# Mutating a nanobody against a 4-fold beta flower protein

The target is a 4-fold beta flower protein from Treponema: MDYLYDKNGNAVGIMKNNRIYDMNGAYSGQLDGSHVHKSDGSYVGELNNGMVLNMFKVRTPLVPAVPSYEVPPVPPVPRVPFPTIYSDVSDDLFNKD

The starting nanobody, numbered sequentially along its chain: EVQLVESGGGLVQPGGSLRLSCTTSTSLSSLLAVGWYRQAPGKQRELVASIAGEVYIYYADSMKGRFTISRDNARNTVFLEMNNLTTEDTAVYYCNAEKSTPNGFYSSYWGQGTQVTVSS

Co-folded model of the target and the binder:
Amino acid sequence: MDYLYDKNGNAVGIMKNNRIYDMNGAYSGQLDGSHVHKSDGSYVGELNNGMVLNMFKVRTPLVPAVPSYEVPPVPPVPRVPFPTIYSDVSDDLFNKD
Amino acid sequence: EVQLVESGGGLVQPGGSLRLSCTTSTSLSSLLAVGWYRQAPGKQRELVASIAGEVYIYYADSMKGRFTISRDNARNTVFLEMNNLTTEDTAVYYCNAEKSTPNGFYSSYWGQGTQVTVSS
């Protein structure tokens, strides 16, 4: 199990068995290699250093997986804010508009 | 694997100063970030200061102006200079290092901690 972070160092989700869940344990997406897709299969961005970033890639949608649920994870120690030239797209992954 | 060794903790009077050191088993340039956390008894571990890459320095708001983080690449060492210490700074101070992994995540490594006690 690995945590996903936004660029401000806040945990926004977890990855387990190539599935992505928010901090409430709700199924939110899937990972194909480094490519992050929403639960509906649409492409979001790239996994890079524990963040989900727009790295200007284009990927075809995946077949949506059957939703699942995880126990809400314990919030980790906050991470150092990490500068990047790429846009943080974790809000798109977790349906934050 | 990255091994971290903290040193420089001890007993100091209020208003005093200490310099903590964290020596890494790998070059500092191979790491994403090195930082200092602290944990007082009964409290959660909190970020104090960090340096990401060579130039991005972060301080928690309560430490700004009193603490300084710096690095010595030749010695693979990161320092935390702590000035104007108060009893509220009493804690175990931990060094943390982050290193990229091939799967798009990172690994986090912790030292054993060094005790800082501020007491009159």

All structures and binding outcomes here are computer predictions rather than measurements.

1. The binder mutations S100T and G104E, both in CDR3, together underperform the starting design in silico. Neither sequence is docked with confidence, so there are no contacts to explain why. The start remains the incumbent, the best design so far.

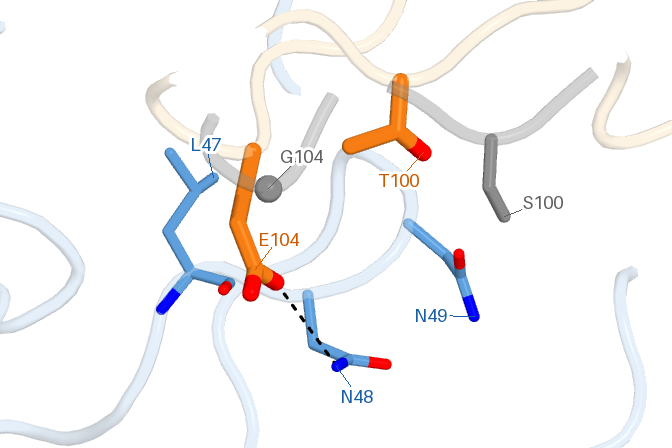
G104E and S100T near target L47, N48 and N49, with old side chains in gray, new ones in orange and target residues in blue. Here and below, any dashes link polar atoms that lie close in one sampled model; some don't hold up in repeat predictions, and the text doesn't count them.

2. Y58L in CDR2 with F105G in CDR3 is predicted to be damaging. The mutant gives up two aromatic rings and, like the incumbent, has no reliable placement on the target.

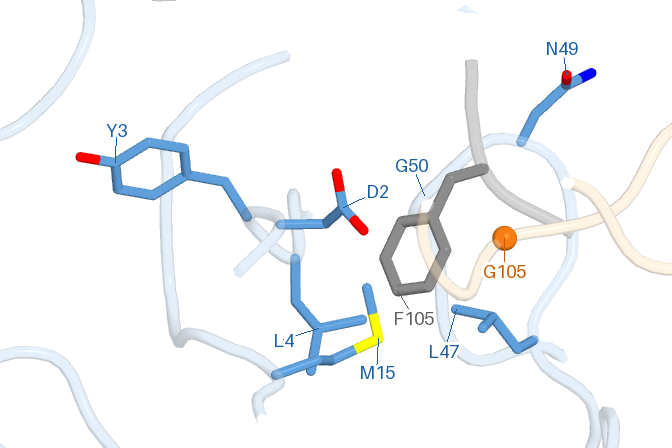
F105G beside target D2, L4, M15 and L47.

3. Pairing S100T with F105T also underperforms in silico. CDR3 now has small, polar threonines at both positions, but the binding mode is still too uncertain to interpret.

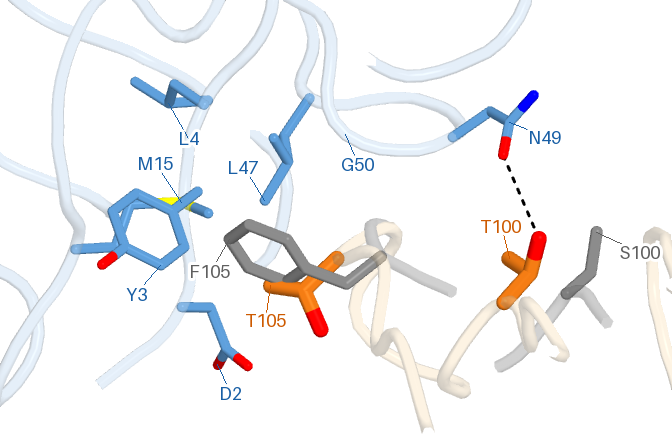
F105T and S100T with target D2, L4, M15, L47 and N49.

4. L32F, in CDR1, is predicted to be tolerated, coming out about level with the incumbent. The larger hydrophobic side chain brings no dependable docking, and the starting sequence stays.

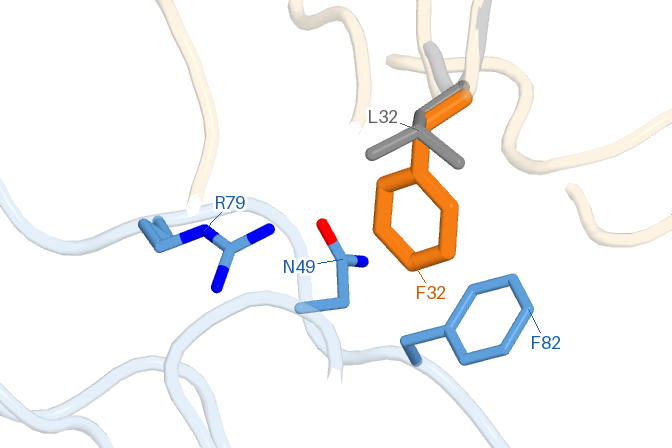
L32F near target N49, R79 and F82.

5. S50F and G53L, both in CDR2, outperform the incumbent in silico. A well-defined complex appears, with binder F50 resting on target V80 and binder L53 against target F82 and P83. Replacing serine and glycine with greasy side chains plausibly lets CDR2 cover this nonpolar loop, though neither mutation can take the credit alone. This mutant becomes the incumbent.

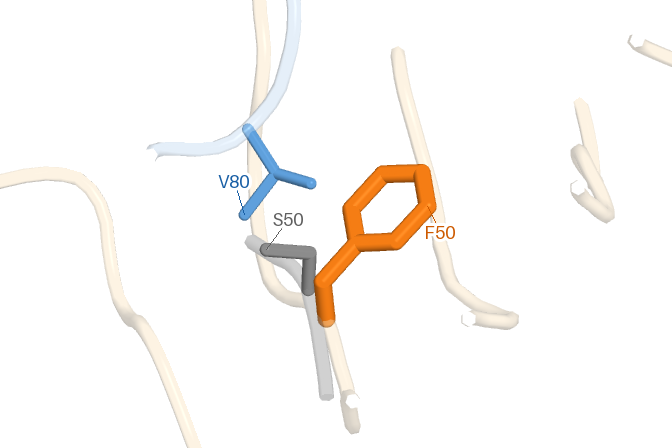
S50F next to target V80.

6. L32T with Y106E is predicted to be severely damaging. In the incumbent, binder L32 touches target N49 and F82, while binder Y106, in CDR3, lies against target Y5, G50 and R79. The mutant cannot be placed reliably. Glutamate might seem a partner for that arginine, but the pair probably sacrifices too much nonpolar surface.

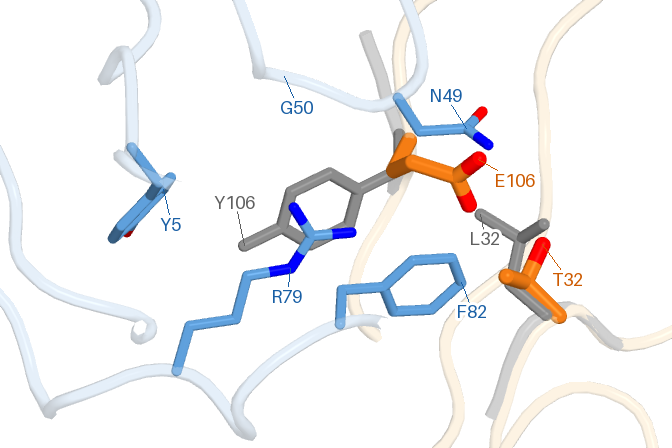
Y106E and L32T overlaid on the incumbent's pose, with target Y5, N49, G50, R79 and F82.

7. G104S plus F105D underperforms by a wide margin in silico. Binder G104 makes backbone-to-backbone hydrogen bonds with target N49 and G50, and binder F105 sits on target D2, L4, M15 and L47. The mutant has no clear binding mode. Aspartate looks ill-suited to a mostly oily patch that already holds an acid, although the serine may contribute.

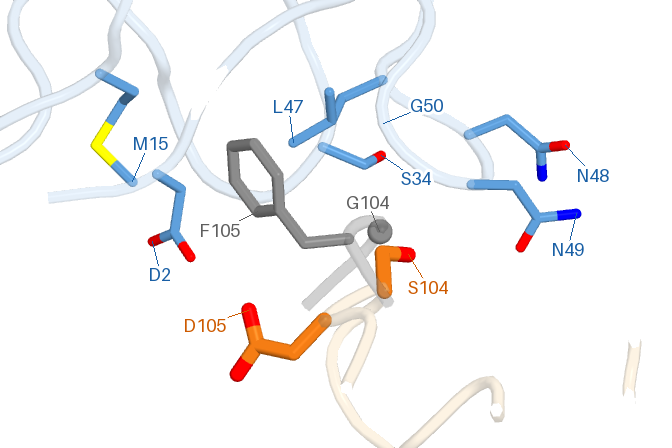
G104S and F105D overlaid on the incumbent's pose, with target D2, M15, L47, N49 and G50.

8. Combining L32I and L53R is predicted to be highly damaging. Both binder leucines contact target F82, and without them the docking becomes uncertain. Arginine brings charge to a hydrophobic spot and isoleucine moves a branch toward the backbone; either could be responsible.

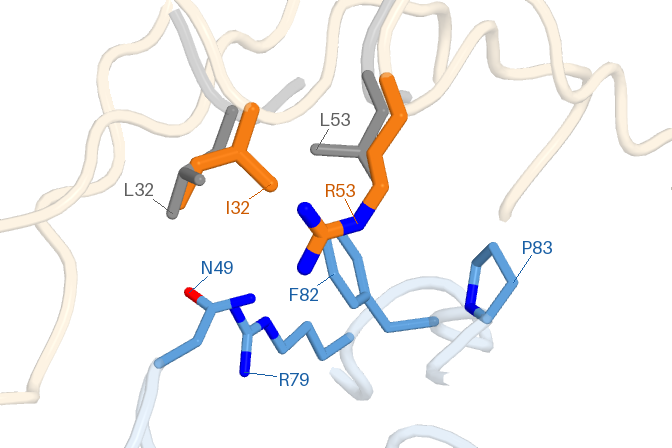
L32I and L53R around target N49, R79, F82 and P83.

9. The L53N and Y106W mutant heavily underperforms in silico. No trustworthy complex remains. Asparagine is a polar substitute for the leucine on target F82 and P83, and tryptophan may be too bulky for the tyrosine's place by target Y5, G50 and R79.

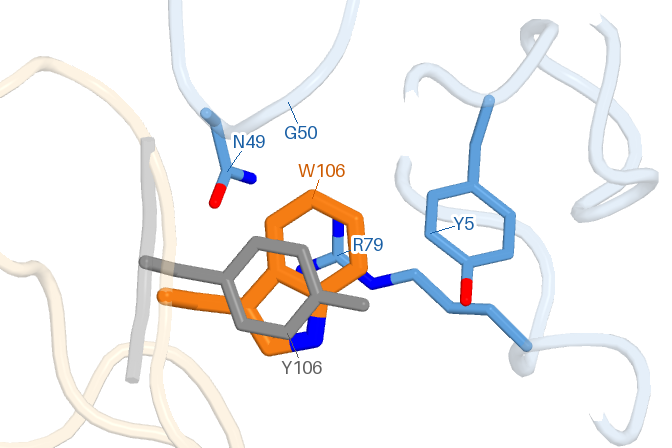
Y106W among target Y5, N49, G50 and R79.

10. For Y58L with G104L, the predicted damage is large. The incumbent's Y58 lies against target V80 and P81, and its G104 pairs with the target backbone. The mutant loses a settled position, perhaps through removing the ring, burdening the glycine site with a side chain, or both.

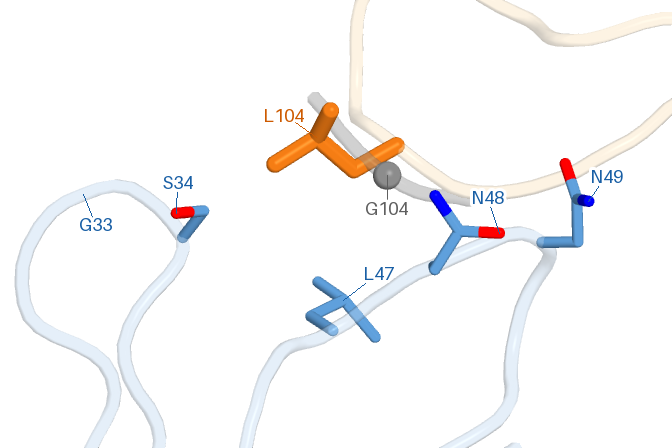
G104L near target S34, L47, N48 and N49.

11. F50W alone underperforms in silico. Phenylalanine meets target V80, whereas the tryptophan mutant cannot be docked convincingly. Both are aromatic, so the larger ring system probably fits this space less well.

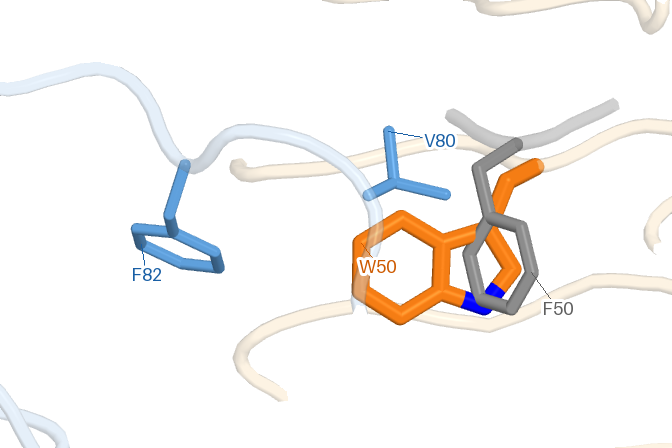
F50W beside target V80 and F82.

12. E98R and N103D, both in CDR3, are predicted to be strongly damaging together. Binder E98 lies against target R79 and forms a salt bridge with it, while binder N103 only grazes target L47. The mutant's placement is unresolved. Turning the attraction to R79 into repulsion is the likelier cause, though it is not tested separately.

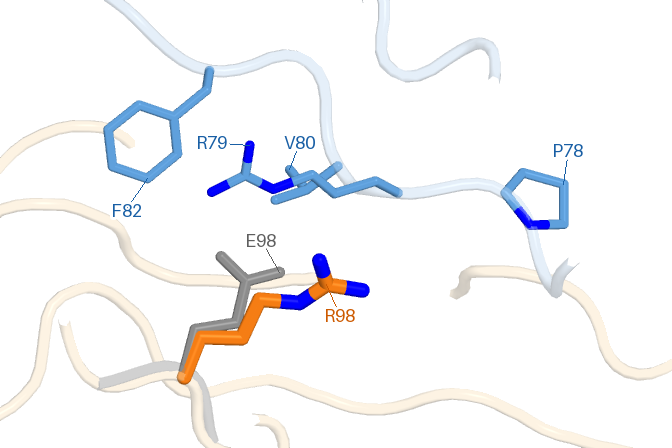
E98R overlaid on the incumbent's pose, with target P78, R79, V80 and F82.

13. On its own, Y106N underperforms in silico. The tyrosine's packing against target Y5, G50 and R79 gives way to an uncertain complex. A short amide presumably cannot replace the broad face of a ring.

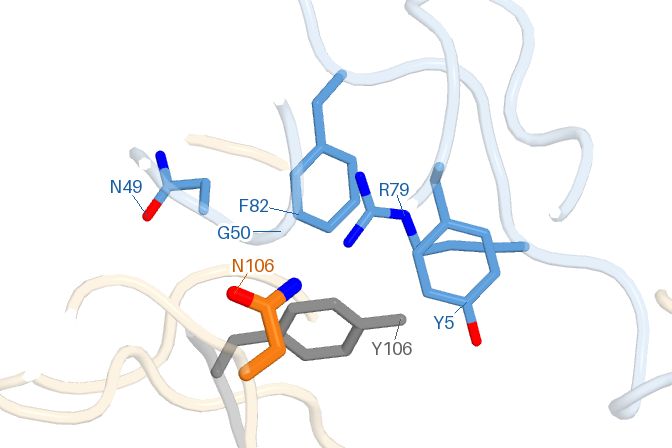
Y106N with target Y5, N49, G50, R79 and F82.

14. A52I, in CDR2, is predicted to be strongly advantageous. Alanine only brushes target F82 and P83, whereas isoleucine presses against both and also reaches target V80. Binder L53 loses its contact with P83, but filling the apparent gap beside this hydrophobic loop seems to matter more. This mutant is the new incumbent.

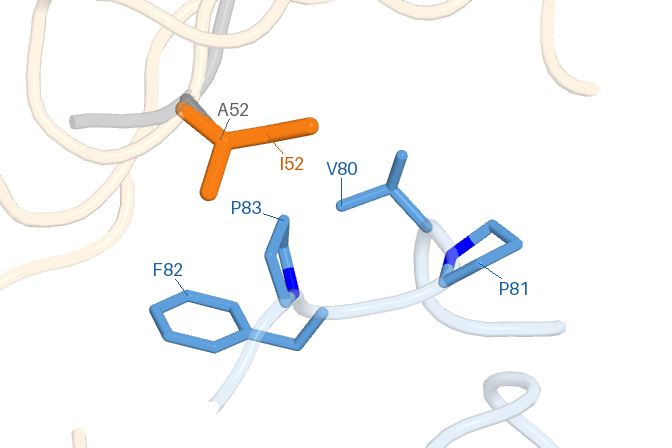
A52I against target V80, P81, F82 and P83.

15. Y58M underperforms sharply in silico. Methionine keeps the contact with target V80 but loses the one with P81. Aromatic rings often pack well on proline, and a flexible chain is probably a poor stand-in here.

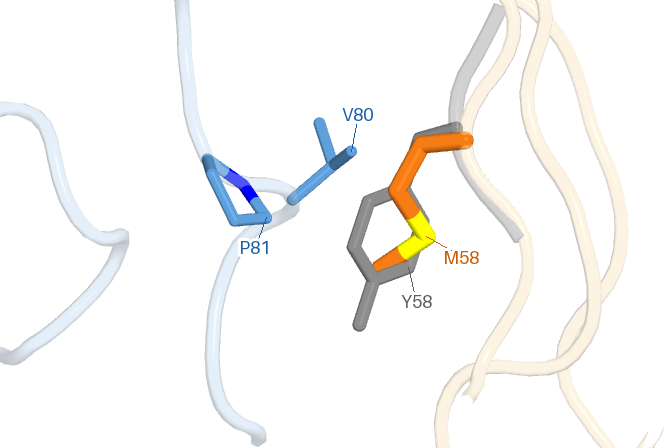
Y58M beside target V80 and P81.

16. Together, I52V and Y106F outperform the incumbent in silico. Valine still meets target V80, F82 and P83, and phenylalanine still meets target Y5, G50 and R79. The binder evidently keeps these contacts without the extra carbon or the hydroxyl, but unchanged partners do not explain the gain or show which mutation supplies it. Both are carried forward in the new incumbent.

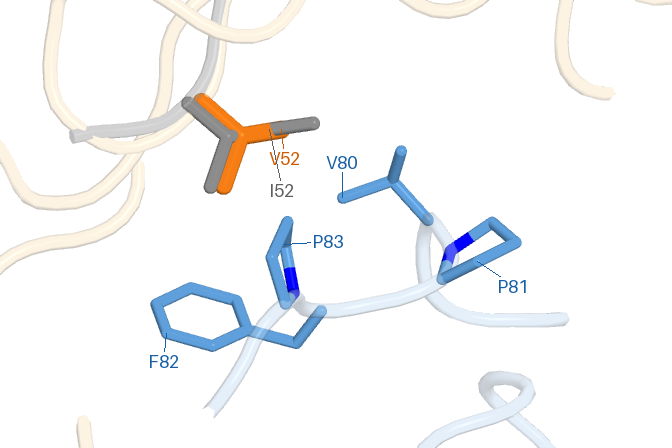
I52V with target V80, P81, F82 and P83.

17. E98D with F105A is predicted to be damaging. Aspartate preserves the salt bridge to target R79 but not the packing against it. Alanine loses target L4 and only skims D2, M15, L47 and G50. Binder A33 gains a contact with target F82, which apparently cannot make up for the two shortened side chains.

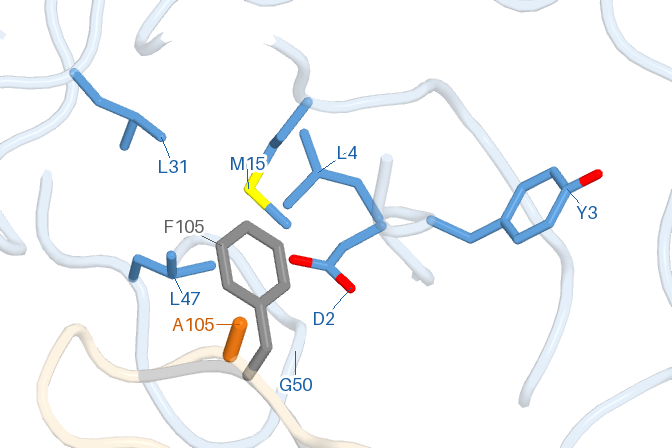
F105A facing target D2, L4, M15, L31 and L47.

18. G104V underperforms in silico. The backbone hydrogen bonds to target N49 and G50 survive, valine adds packing on target S34 and L47, and binder S100 gains a hydrogen bond to N49. These contacts do not account for the decline; the loop may simply adopt its shape more easily with glycine.

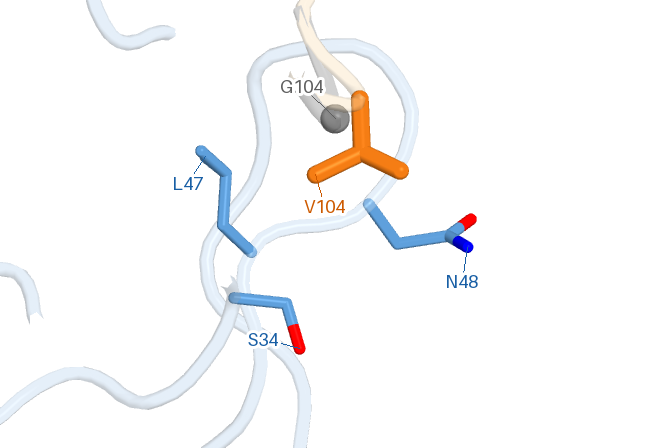
G104V near target S34, L47 and N48.

19. F50I with V52L is predicted to be very damaging. Both residues keep their partners on the target's V80–P83 stretch, and binder S100 gains a hydrogen bond to target N49. The losses are in the framework: binder Y37 no longer touches target V77 or hydrogen-bonds to the P78 backbone, and binder L47 leaves target R79. The reshaped CDR2 side chains may shift how the whole nanobody sits.

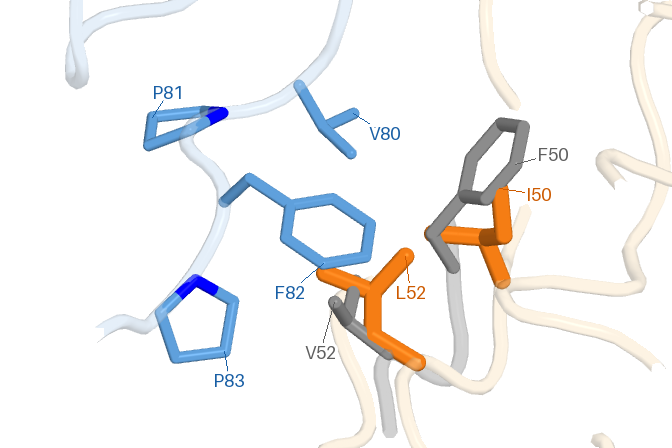
V52L and F50I with target V80, P81, F82 and P83.

The best design overall is mutant 16, which carries S50F, A52V, G53L and Y106F. It far outperforms the start in silico and has a confidently modelled interface.

Its sequence is: EVQLVESGGGLVQPGGSLRLSCTTSTSLSSLLAVGWYRQAPGKQRELVAFIVLEVYIYYADSMKGRFTISRDNARNTVFLEMNNLTTEDTAVYYCNAEKSTPNGFFSSYWGQGTQVTVSS

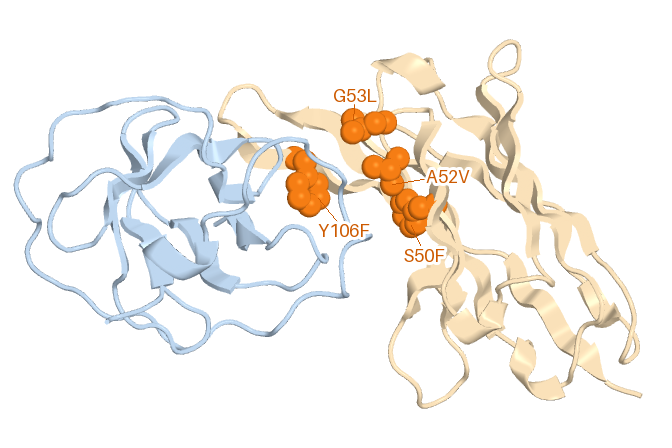
The final complex, with the target in pale blue, the binder in pale orange and side chains that differ from the start as orange spheres.

What does this target want from a binder? The predictions favor well-fitted hydrophobic cover for its V77–P83 loop. In CDR2, that means phenylalanine at 50, a beta-branched valine or isoleucine at 52, leucine at 53, and tyrosine at 58 reaching target P81. Binder L32 and Y56, along with framework Y37 and L47, complete the modelled contact with this loop, though Y56 and the framework pair are never mutated.

In CDR3, the predictions favor glutamate at 98 opposite target R79, glycine at 104 for backbone pairing with target N49 and G50, and phenylalanine at 105 on the patch around target L4, M15 and L47. Position 106 appears to want a phenylalanine or tyrosine ring against target Y5, G50 and R79.

The predictions disfavor tryptophan at 50, methionine at 58, valine at 104 and asparagine at 106, each tested alone. Paired mutations also suggest avoiding positive charge at 98, small side chains at 105, polar or charged replacements at the other hydrophobic contacts, and CDR2 changes that pull the framework away from the target.